# Designing a minibinder against a DUF5791 protein

The target is a DUF5791 family protein from Halorubellus, and the sequence used here may be a single domain of it. Its binding site is a helical surface flanked by loops, including the start of the chain.

Target sequence: MFHDQRHDVDGLSVDDLRAEYAQDLAAVVESHGVDAVVDATGLDRDAVERLADADLPEGLSLADAAAVLSLKDGVADPDTVVEIACDHLLLGMTTGVMDVDAVESDLAIELDAKEVQQKIERRAPMSFDEYVHIQHVIASRQR

Starting binder, a 65-residue minibinder: SEIEILLEQIRILLELLGRFGVYYFRAGSPESKERFREDAEYIVEFIFRLYREVEEAAARERRRQ

The two are predicted to dock like this:
């Protein structure tokens, strides 16, 4: 889902990409209902209500976004969704001949190369905003 | 060197191929299985492309020697 939706971000800003992911998460919440999503994910009700409006909460983690997405039929469990998302970042770096220093140099947010590496390797948690920014950098350099 | 970079890309792609193979078997729907199969096929095709680049780079090195 996250990995297969935006491999090519040519012509999209980071904000455009974020909005498209917000629409995808909103669709999941709409189809299940806020109460069911709160019960299944354990997220704060206020956060789930914002997701239903396609408004990403500040500080939403990739793991929490994955938990919501995992409610959609045919999507893997939340931990597997996070693994897939991070492995697709590594795939894009590899096919684009990028290392974490190259990613850091193009990032608009504050992450150093070591933090980028730790998060992609899943040795540190990644926020959803960090995921969107990193994905955008990787996809943008492949064109 | 050019060859060393290509071989490192191949090594990483082989590791990812194994991981996407696991994702295929863990997938909960035919649609997800198909997506992971497509990812694995892309990785395999990329590896063959890199292998041909290694052969071409090696041929260039032999012509210089």
């Amino acid at each position: 889902m996250f990995h297969d939706q935006r491999h090519d971000v040519d012509g999209l800003s980071v904000d455009d990409l974020r909005a498209e992911y917000a629409q995808d998460l909103a669709a999941v919440v709409e189809s299940h209902g806020v109460d069911a999503v709160v019960d299944a994910t354990g997220l704060d009700r206020d956060a789930v209500e914002r997701l239903a409006d396609a408004d990403l909460p500040e500080g939403l983690s990739l793991a929490d976004a994955a938990a919501v997405l995992s409610l959609k039929d045919g999507v893997a469990d939340p931990d597997t969704v996070v693994e897939i998302a991070c492995d697709h970042l590594l795939l894009g770096m590899t096919t684009g001949v990028m290392d974490v220093d190259a990613v850091e140099s193009d990032l608009a947010i504050e992450l150093d190369a070591k933090e980028v590496q730790q998060k992609i390797e899943r040795r540190a948690p990644m926020s959803f905003d960090e995921y969107v920014h990193i994905q955008h950098v990787i996809a943008s350099r492949q064109r | 060197s050019e060859i060393e970079i290509l071989l490192e890309q191949i090594r990483i792609l082989l590791e990812l191929l194994g991981r996407f193979g696991v994702y295929y078997f863990r997938a909960g729907s035919p649609e997800s299985k198909e997506r992971f199969r497509e990812d694995a096929e892309y990785i395999v095709e990329f590896i063959f492309r890199l292998y041909r680049e290694v052969e071409e780079a090696a041929a260039r090195e032999r012509r210089r020697q």

The site centres on the target's Ile84, Asp87, His88, Leu90, Leu91, Thr94 and Thr95, which the binder meets with two helices joined by a loop. All structures and outcomes here are computed predictions, untested by experiment. Each trial mutates the best design so far and is judged against it, and mutated residues always belong to the binder.

## Helix 1 and the start of helix 2

The first trial combines Glu8 to Arg, Phe25 to Pro and Ser32 to Asp. Only Ser32 has a steady contact, a hydrogen bond to the backbone of the target's Gly74. What is the impact on predicted binding strength? It falls sharply. The binder sits differently, and none of the new residues holds the target. Proline may disturb helix 1, or the lost bond may matter, but the trial cannot separate them.

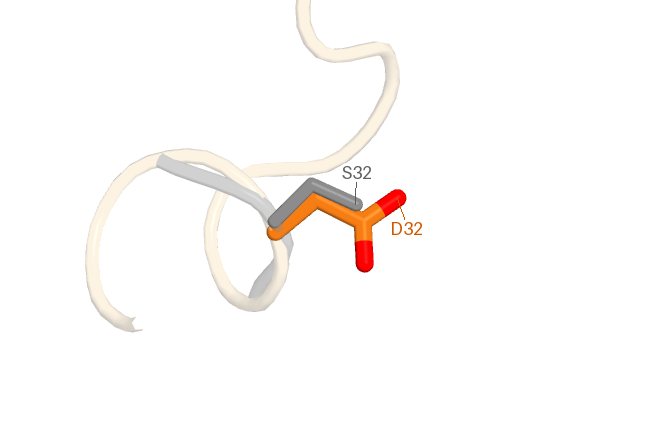
Ser32 to Asp with the binders superimposed, the old side chain gray and the new one orange; target residues, blue in these close-ups, are out of range here. Here and below, any dashes link polar atoms that lie close in one sampled model; only those that persist from model to model count as bonds in the text.

Gln9, in helix 1, rests against the target's Thr94 and hydrogen-bonds to its backbone. Is Gln9 to Trp likely to gain or lose affinity? It is predicted to lose a great deal. No reliable binding arrangement emerges, perhaps because a rigid ring cannot make that bond the way a flexible polar chain does.

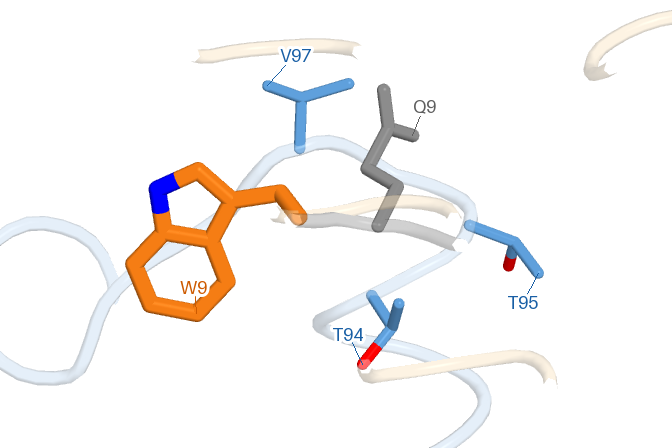
Gln9 to Trp overlaid on the earlier pose, with the target's Thr94, Thr95 and Val97.

Arg19 forms a salt bridge with the target's Asp87, though it also lies near the target's like-charged Arg122. What would you expect Arg19 to His to do? It probably weakens binding severely. The pose changes, and His19 finds no lasting partner. Histidine is shorter and mostly uncharged, so it is likely a poor match for Asp87.

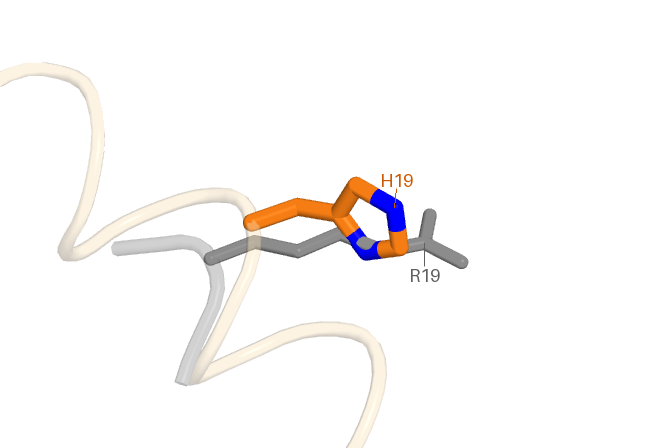
Arg19 to His, with the old binder superimposed and no target residues drawn.

Next come Gln9 to Tyr, Leu16 to Ala and Arg26 to Lys. Gln9 bonds to the target's Thr94, Leu16 nestles against its Asp87, Leu90 and Leu91, and Arg26 has no steady partner. Would this mature affinity? No, predicted affinity erodes badly, and the binder's placement becomes uncertain. Alanine could leave a central gap and tyrosine could lose the backbone bond, though neither is tested alone.

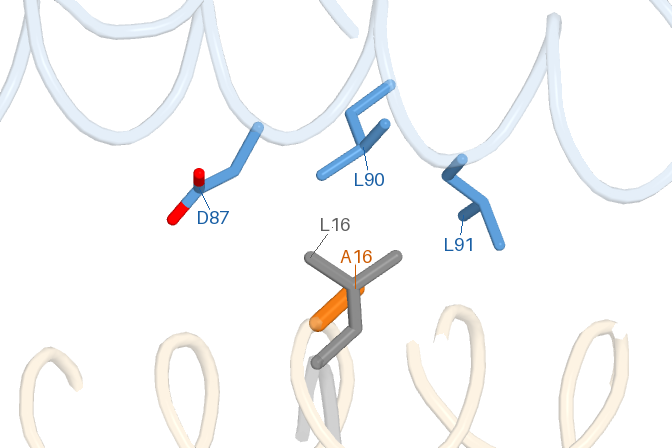
Leu16 to Ala overlaid on the earlier pose, with the target's Asp87, Leu90 and Leu91.

Now Arg26 to Gln changes only that unpartnered helix 1 residue. How does modelled binding strength respond? It increases, and this becomes the best design so far. Gln26 makes no steady contact either, but the binder's Arg19 is no longer close to the target's Arg122. Eased repulsion may help, although the link is indirect.

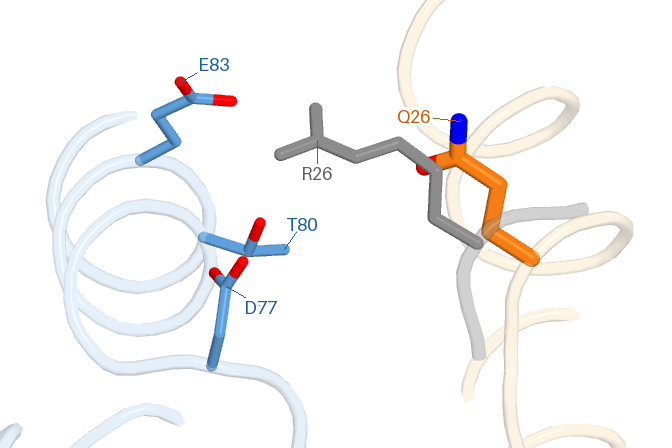
Arg26 to Gln, with the target's Asp77, Thr80 and Glu83.

With Gln26 carried forward, consider Gln9 to Ala, Leu13 to Tyr and Phe20 to His. Gln9 and Leu13 touch the target's Thr94, while Phe20 lies against its Asp87 and His88. Is affinity likely to rise or fall? A steep fall is predicted, with no dependable pose. Helix 1 is altered along much of its binding face, so the cause cannot be narrowed down.

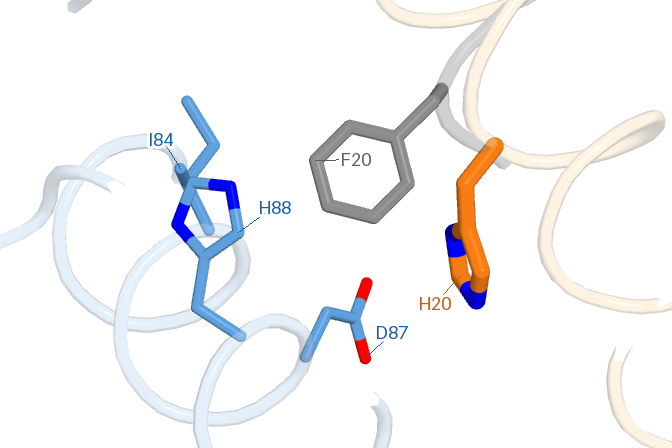
Phe20 to His overlaid on the earlier pose, with the target's Ile84, Asp87 and His88.

## Along helix 2

Ser32 to Tyr replaces the small residue that bonds to the backbone of the target's Gly74. What should this do to binding? The prediction is much weaker binding. The binder shifts, and Tyr32 lands on the target's Val97. In this background, the larger ring seems to favor another placement.

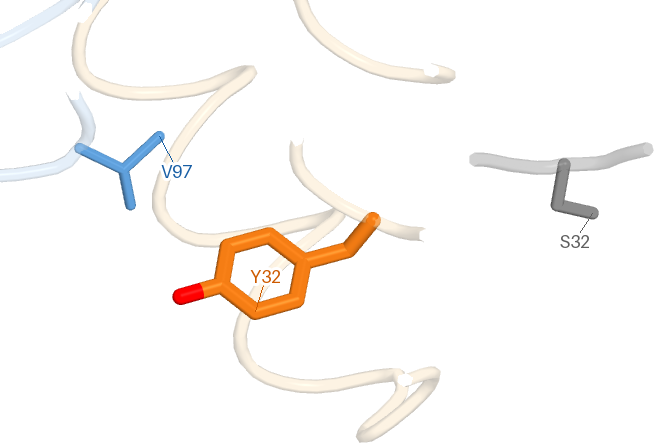
Ser32 to Tyr, with the old binder superimposed and the target's Val97.

Further along helix 2, Phe46 leans on the target's Thr95. Would Phe46 to Thr count as affinity maturation? No, computed affinity declines. Thr46 still touches Thr95, but the binder's Gln9 loses its bond to the target's Thr94, and its Tyr23 leaves the target's Thr80. The large ring may help seat the whole binder.

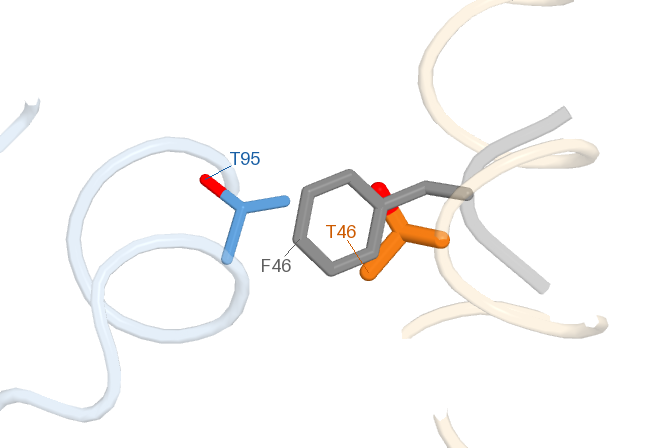
Phe46 to Thr, with the target's Thr95.

Ser32 to Tyr returns alongside Gln9 to Arg and Tyr51 to Lys. Ser32 and Gln9 bond to the target's backbone at Gly74 and Thr94 respectively, while Tyr51 has no steady contact. What happens to predicted binding strength? It is essentially unaffected, and the mutations are not kept. Arg9 preserves the Thr94 bond and reaches the target's Val97, while Tyr32 settles on its Gly74 and Val75. Arg9 may hold the binder in place so the ring can fit, but the binder's Arg19 is again near the target's Arg122.

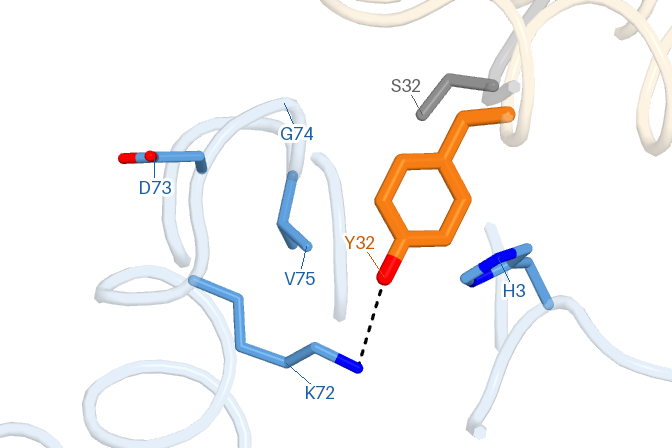
Ser32 to Tyr, with the target's His3, Lys72, Asp73, Gly74 and Val75.

## The central patch and its edges

The next trial joins Arg19 to Phe, Ser29 to Glu and Phe46 to Tyr. The old residues respectively pair with the target's Asp87, graze its Gly74 and rest on its Thr95. Should affinity be gained or lost? A large loss is expected. The binder adopts another pose, with none of the replacements steadily engaged. Losing the salt bridge is a plausible contributor, as it is with histidine at position 19.

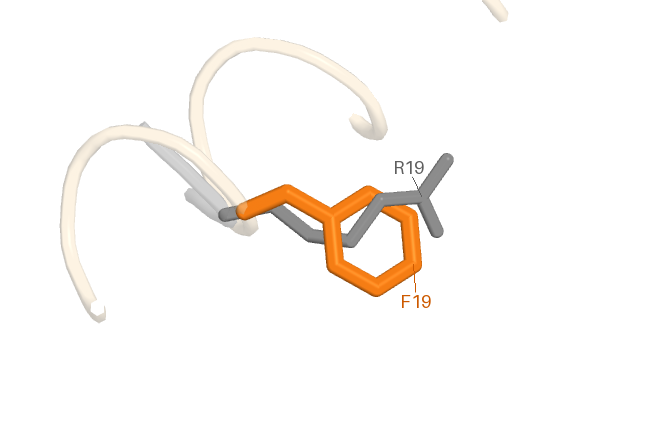
Arg19 to Phe, with the old binder superimposed and no target residues drawn.

Leu16 to Ile, Phe20 to Tyr and Arg35 to Lys each swap a residue for a relative. Leu16 covers the target's Asp87, Leu90 and Leu91, Phe20 meets its Asp87 and His88, and Arg35 pairs with its Asp4. What do you expect for binding? It probably becomes far weaker. Lys35 keeps the salt bridge, but Ile16 loses Asp87 and Tyr20 only skims the surface. The binder's Tyr23 gains the target's Glu83, yet hydrogen bonds to the target's Thr94 and His88 disappear. Together, these changes suggest that the centre is sensitive to exact shape.

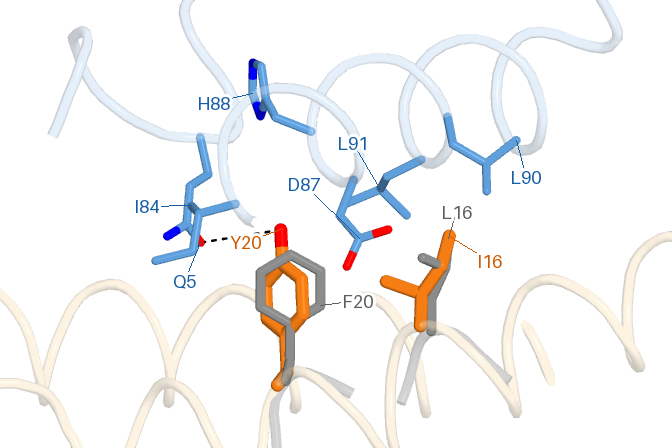
Leu16 to Ile and Phe20 to Tyr, with the target's Gln5, Ile84, Asp87, His88, Leu90 and Leu91.

Now Gln9 to Arg and Ser32 to Tyr come with Phe25 to Glu. Gln9 and Ser32 bond to the backbone of the target's Thr94 and Gly74, and Phe25 has no steady partner. Does this mature affinity? Yes, predicted affinity improves, and all three mutations enter the best design so far. Arg9 keeps the Thr94 bond and adds the target's Val97, while Tyr32 spreads over its His3, Gly74 and Val75. Glu25 makes no lasting contact, so contacts do not explain its role. The gain belongs to the combination, since Tyr32 alone fares poorly.

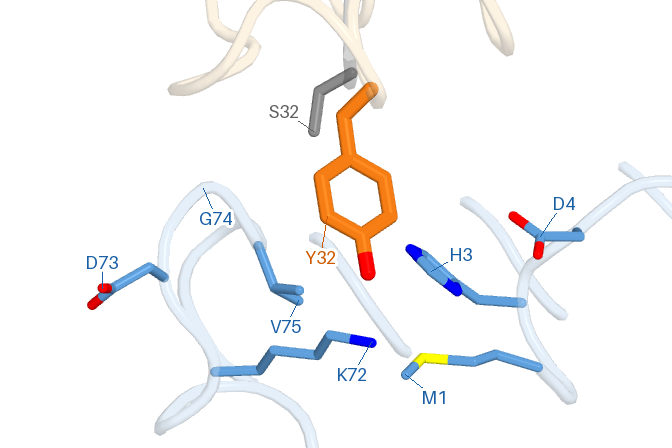
Ser32 to Tyr, with the target's Met1, His3, Asp4, Lys72, Asp73, Gly74 and Val75.

From this design, take Tyr23 to Trp, Asp39 to Tyr and Phe46 to Thr. Tyr23 covers the target's Thr80, Glu83 and Ile84 and bonds to its Asp87. Asp39 bonds to the target's His88, and Phe46 touches its Thr95. What is the impact on modelled binding? It drops drastically, leaving no trustworthy pose. Thr46 is already unfavorable alone, and the bulkier replacements may disrupt the hydrogen bonds as well.

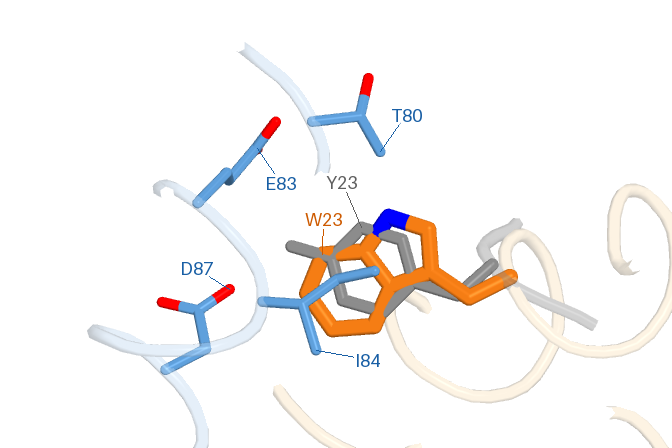
Tyr23 to Trp, with the target's Thr80, Glu83, Ile84 and Asp87.

## The binder's loop and helix 2

Arg35 to Asn replaces the salt-bridge partner of the target's Asp4. Is a gain or a loss more likely? Neither, as predicted affinity holds, and Arg35 stays. Asn35 merely brushes the target's His3. The bridge seems dispensable, perhaps because water competes for charges at the rim.

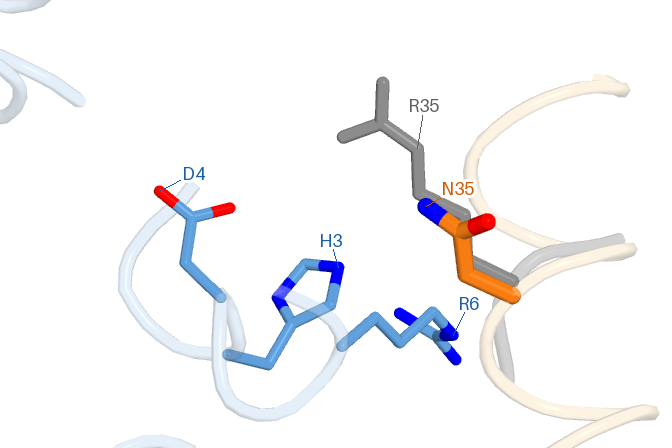
Arg35 to Asn, with the target's His3, Asp4 and Arg6.

In the binder's loop, Gly28 makes a backbone-to-backbone hydrogen bond with the target's Gly74. What might Gly28 to Val do to binding? Probably next to nothing, and it is not adopted. Val28 hardly reaches Gly74, but the binder's Ser29 now rests there, which may compensate.

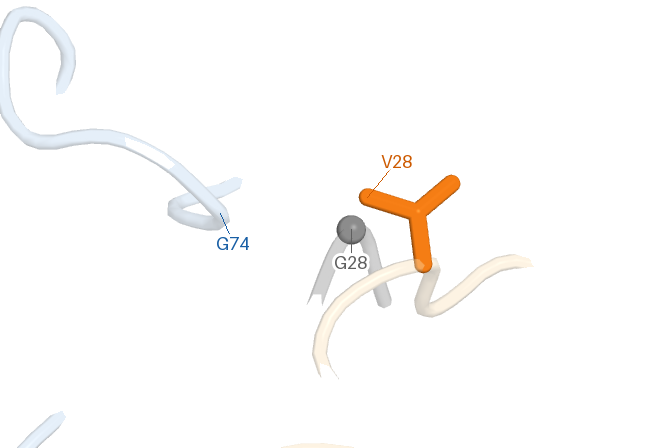
Gly28 to Val, with the target's Gly74.

Arg49, in helix 2, has no steady contact with the target. Would Arg49 to Gln mature affinity? No, computed affinity stays flat, so Arg49 remains. Gln49 is equally unengaged, suggesting that this charge matters little.

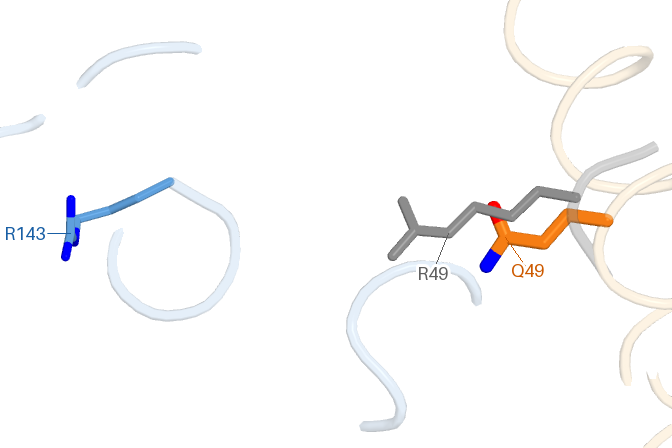
Arg49 to Gln, with the target's Arg143.

## Around the target's His88 and Thr94

Leu13 to Tyr, Asp39 to Asn and Ile43 to Ala change residues touching the target's Thr94, His88 and Leu91 respectively. How is predicted binding strength affected? It decreases greatly, and the binder has no convincing placement. Crowding at 13 or a cavity at 43 could contribute, but neither is isolated.

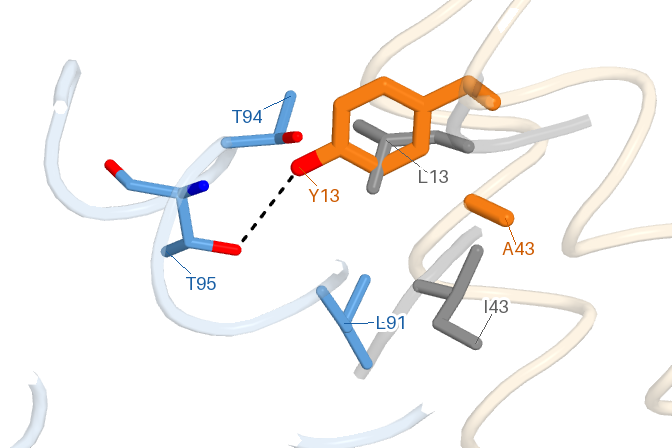
Leu13 to Tyr and Ile43 to Ala, with the target's Leu91, Thr94 and Thr95.

Arg9 bonds to the backbone of the target's Thr94 and lies across its Thr94 and Val97. Is Arg9 to Ile likely to gain or lose affinity? It is expected to lose heavily. The pose changes, and Ile9 has no stable contact. Its side chain cannot donate a hydrogen bond, supporting the idea that this bond anchors helix 1.

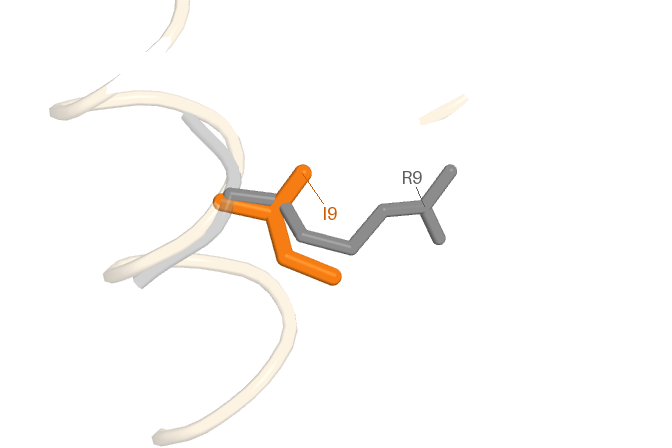
Arg9 to Ile, with the old binder superimposed and no target residues drawn.

Consider Ile12 to Val, Phe36 to Met and Asp39 to Glu. Ile12 touches the target's Leu90 and Thr94, Phe36 its Ile84, and Asp39 bonds to its His88. What would you expect for binding? Probably little change, and the mutations are set aside. Val12 keeps the same partners, Met36 and Glu39 turn to the target's Asp4, and Glu39 bonds to its His7. The binder's Phe20 trades the target's His88 for Ile84, while its Tyr32 gains a bond to the target's His3. These exchanges appear to balance out.

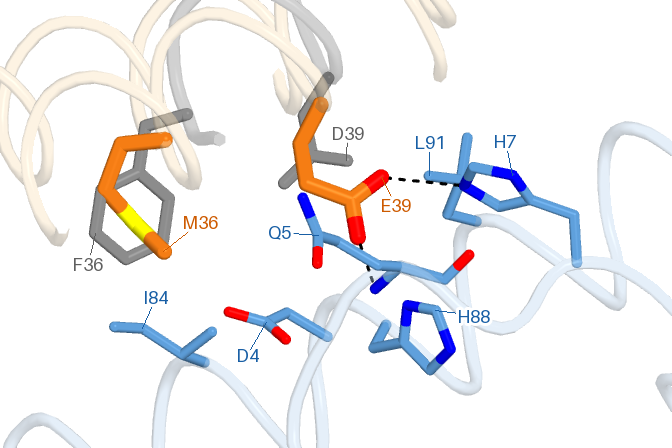
Asp39 to Glu and Phe36 to Met, with the target's Asp4, Gln5, His7, Ile84, His88 and Leu91.

## What this target wants

The best design overall carries Gln9 to Arg, Phe25 to Glu, Arg26 to Gln and Ser32 to Tyr. It is predicted to bind far better than the start, with a confidently modelled interface.

Final sequence: SEIEILLERIRILLELLGRFGVYYEQAGSPEYKERFREDAEYIVEFIFRLYREVEEAAARERRRQ

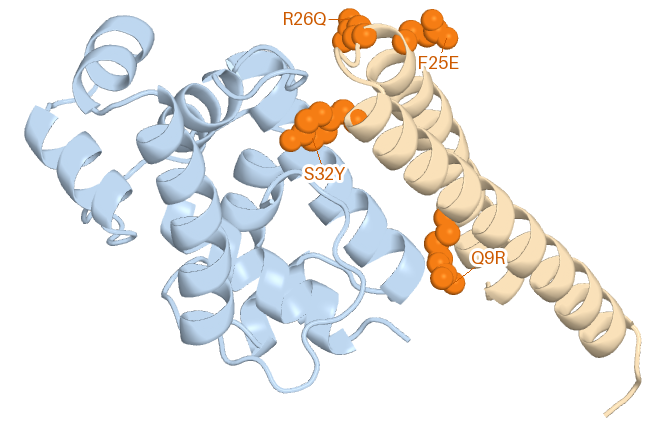
The final complex, with the target pale blue, the binder pale orange and the side chains changed from the start as orange spheres.

The predictions favor a long, flexible hydrogen-bond donor at binder position 9, Arg or Gln, for the backbone of the target's Thr94. They also favor Arg19 for the target's Asp87, held clear of its Arg122, and neutral Gln over Arg at 26.

Between the anchors, the favored binder keeps Leu13, Leu16, Phe20 and Ile43 against the target surface from Asp87 to Thr94, with Tyr23 bonding to Asp87, though this evidence comes from combined mutations. It also keeps the Phe46 ring on the target's Thr95. Tyr32 suits the target's Gly74 loop in the company of Arg9 and Glu25, but is unfavorable alone.

Binder positions 28, 35 and 49 tolerate the substitutions tried, as do 12, 36 and 39 when changed together. The predictions argue against Trp or Ile at 9, giving up the charge at 19, shrinking Phe46, and reshaping the central patch, even with closely related side chains.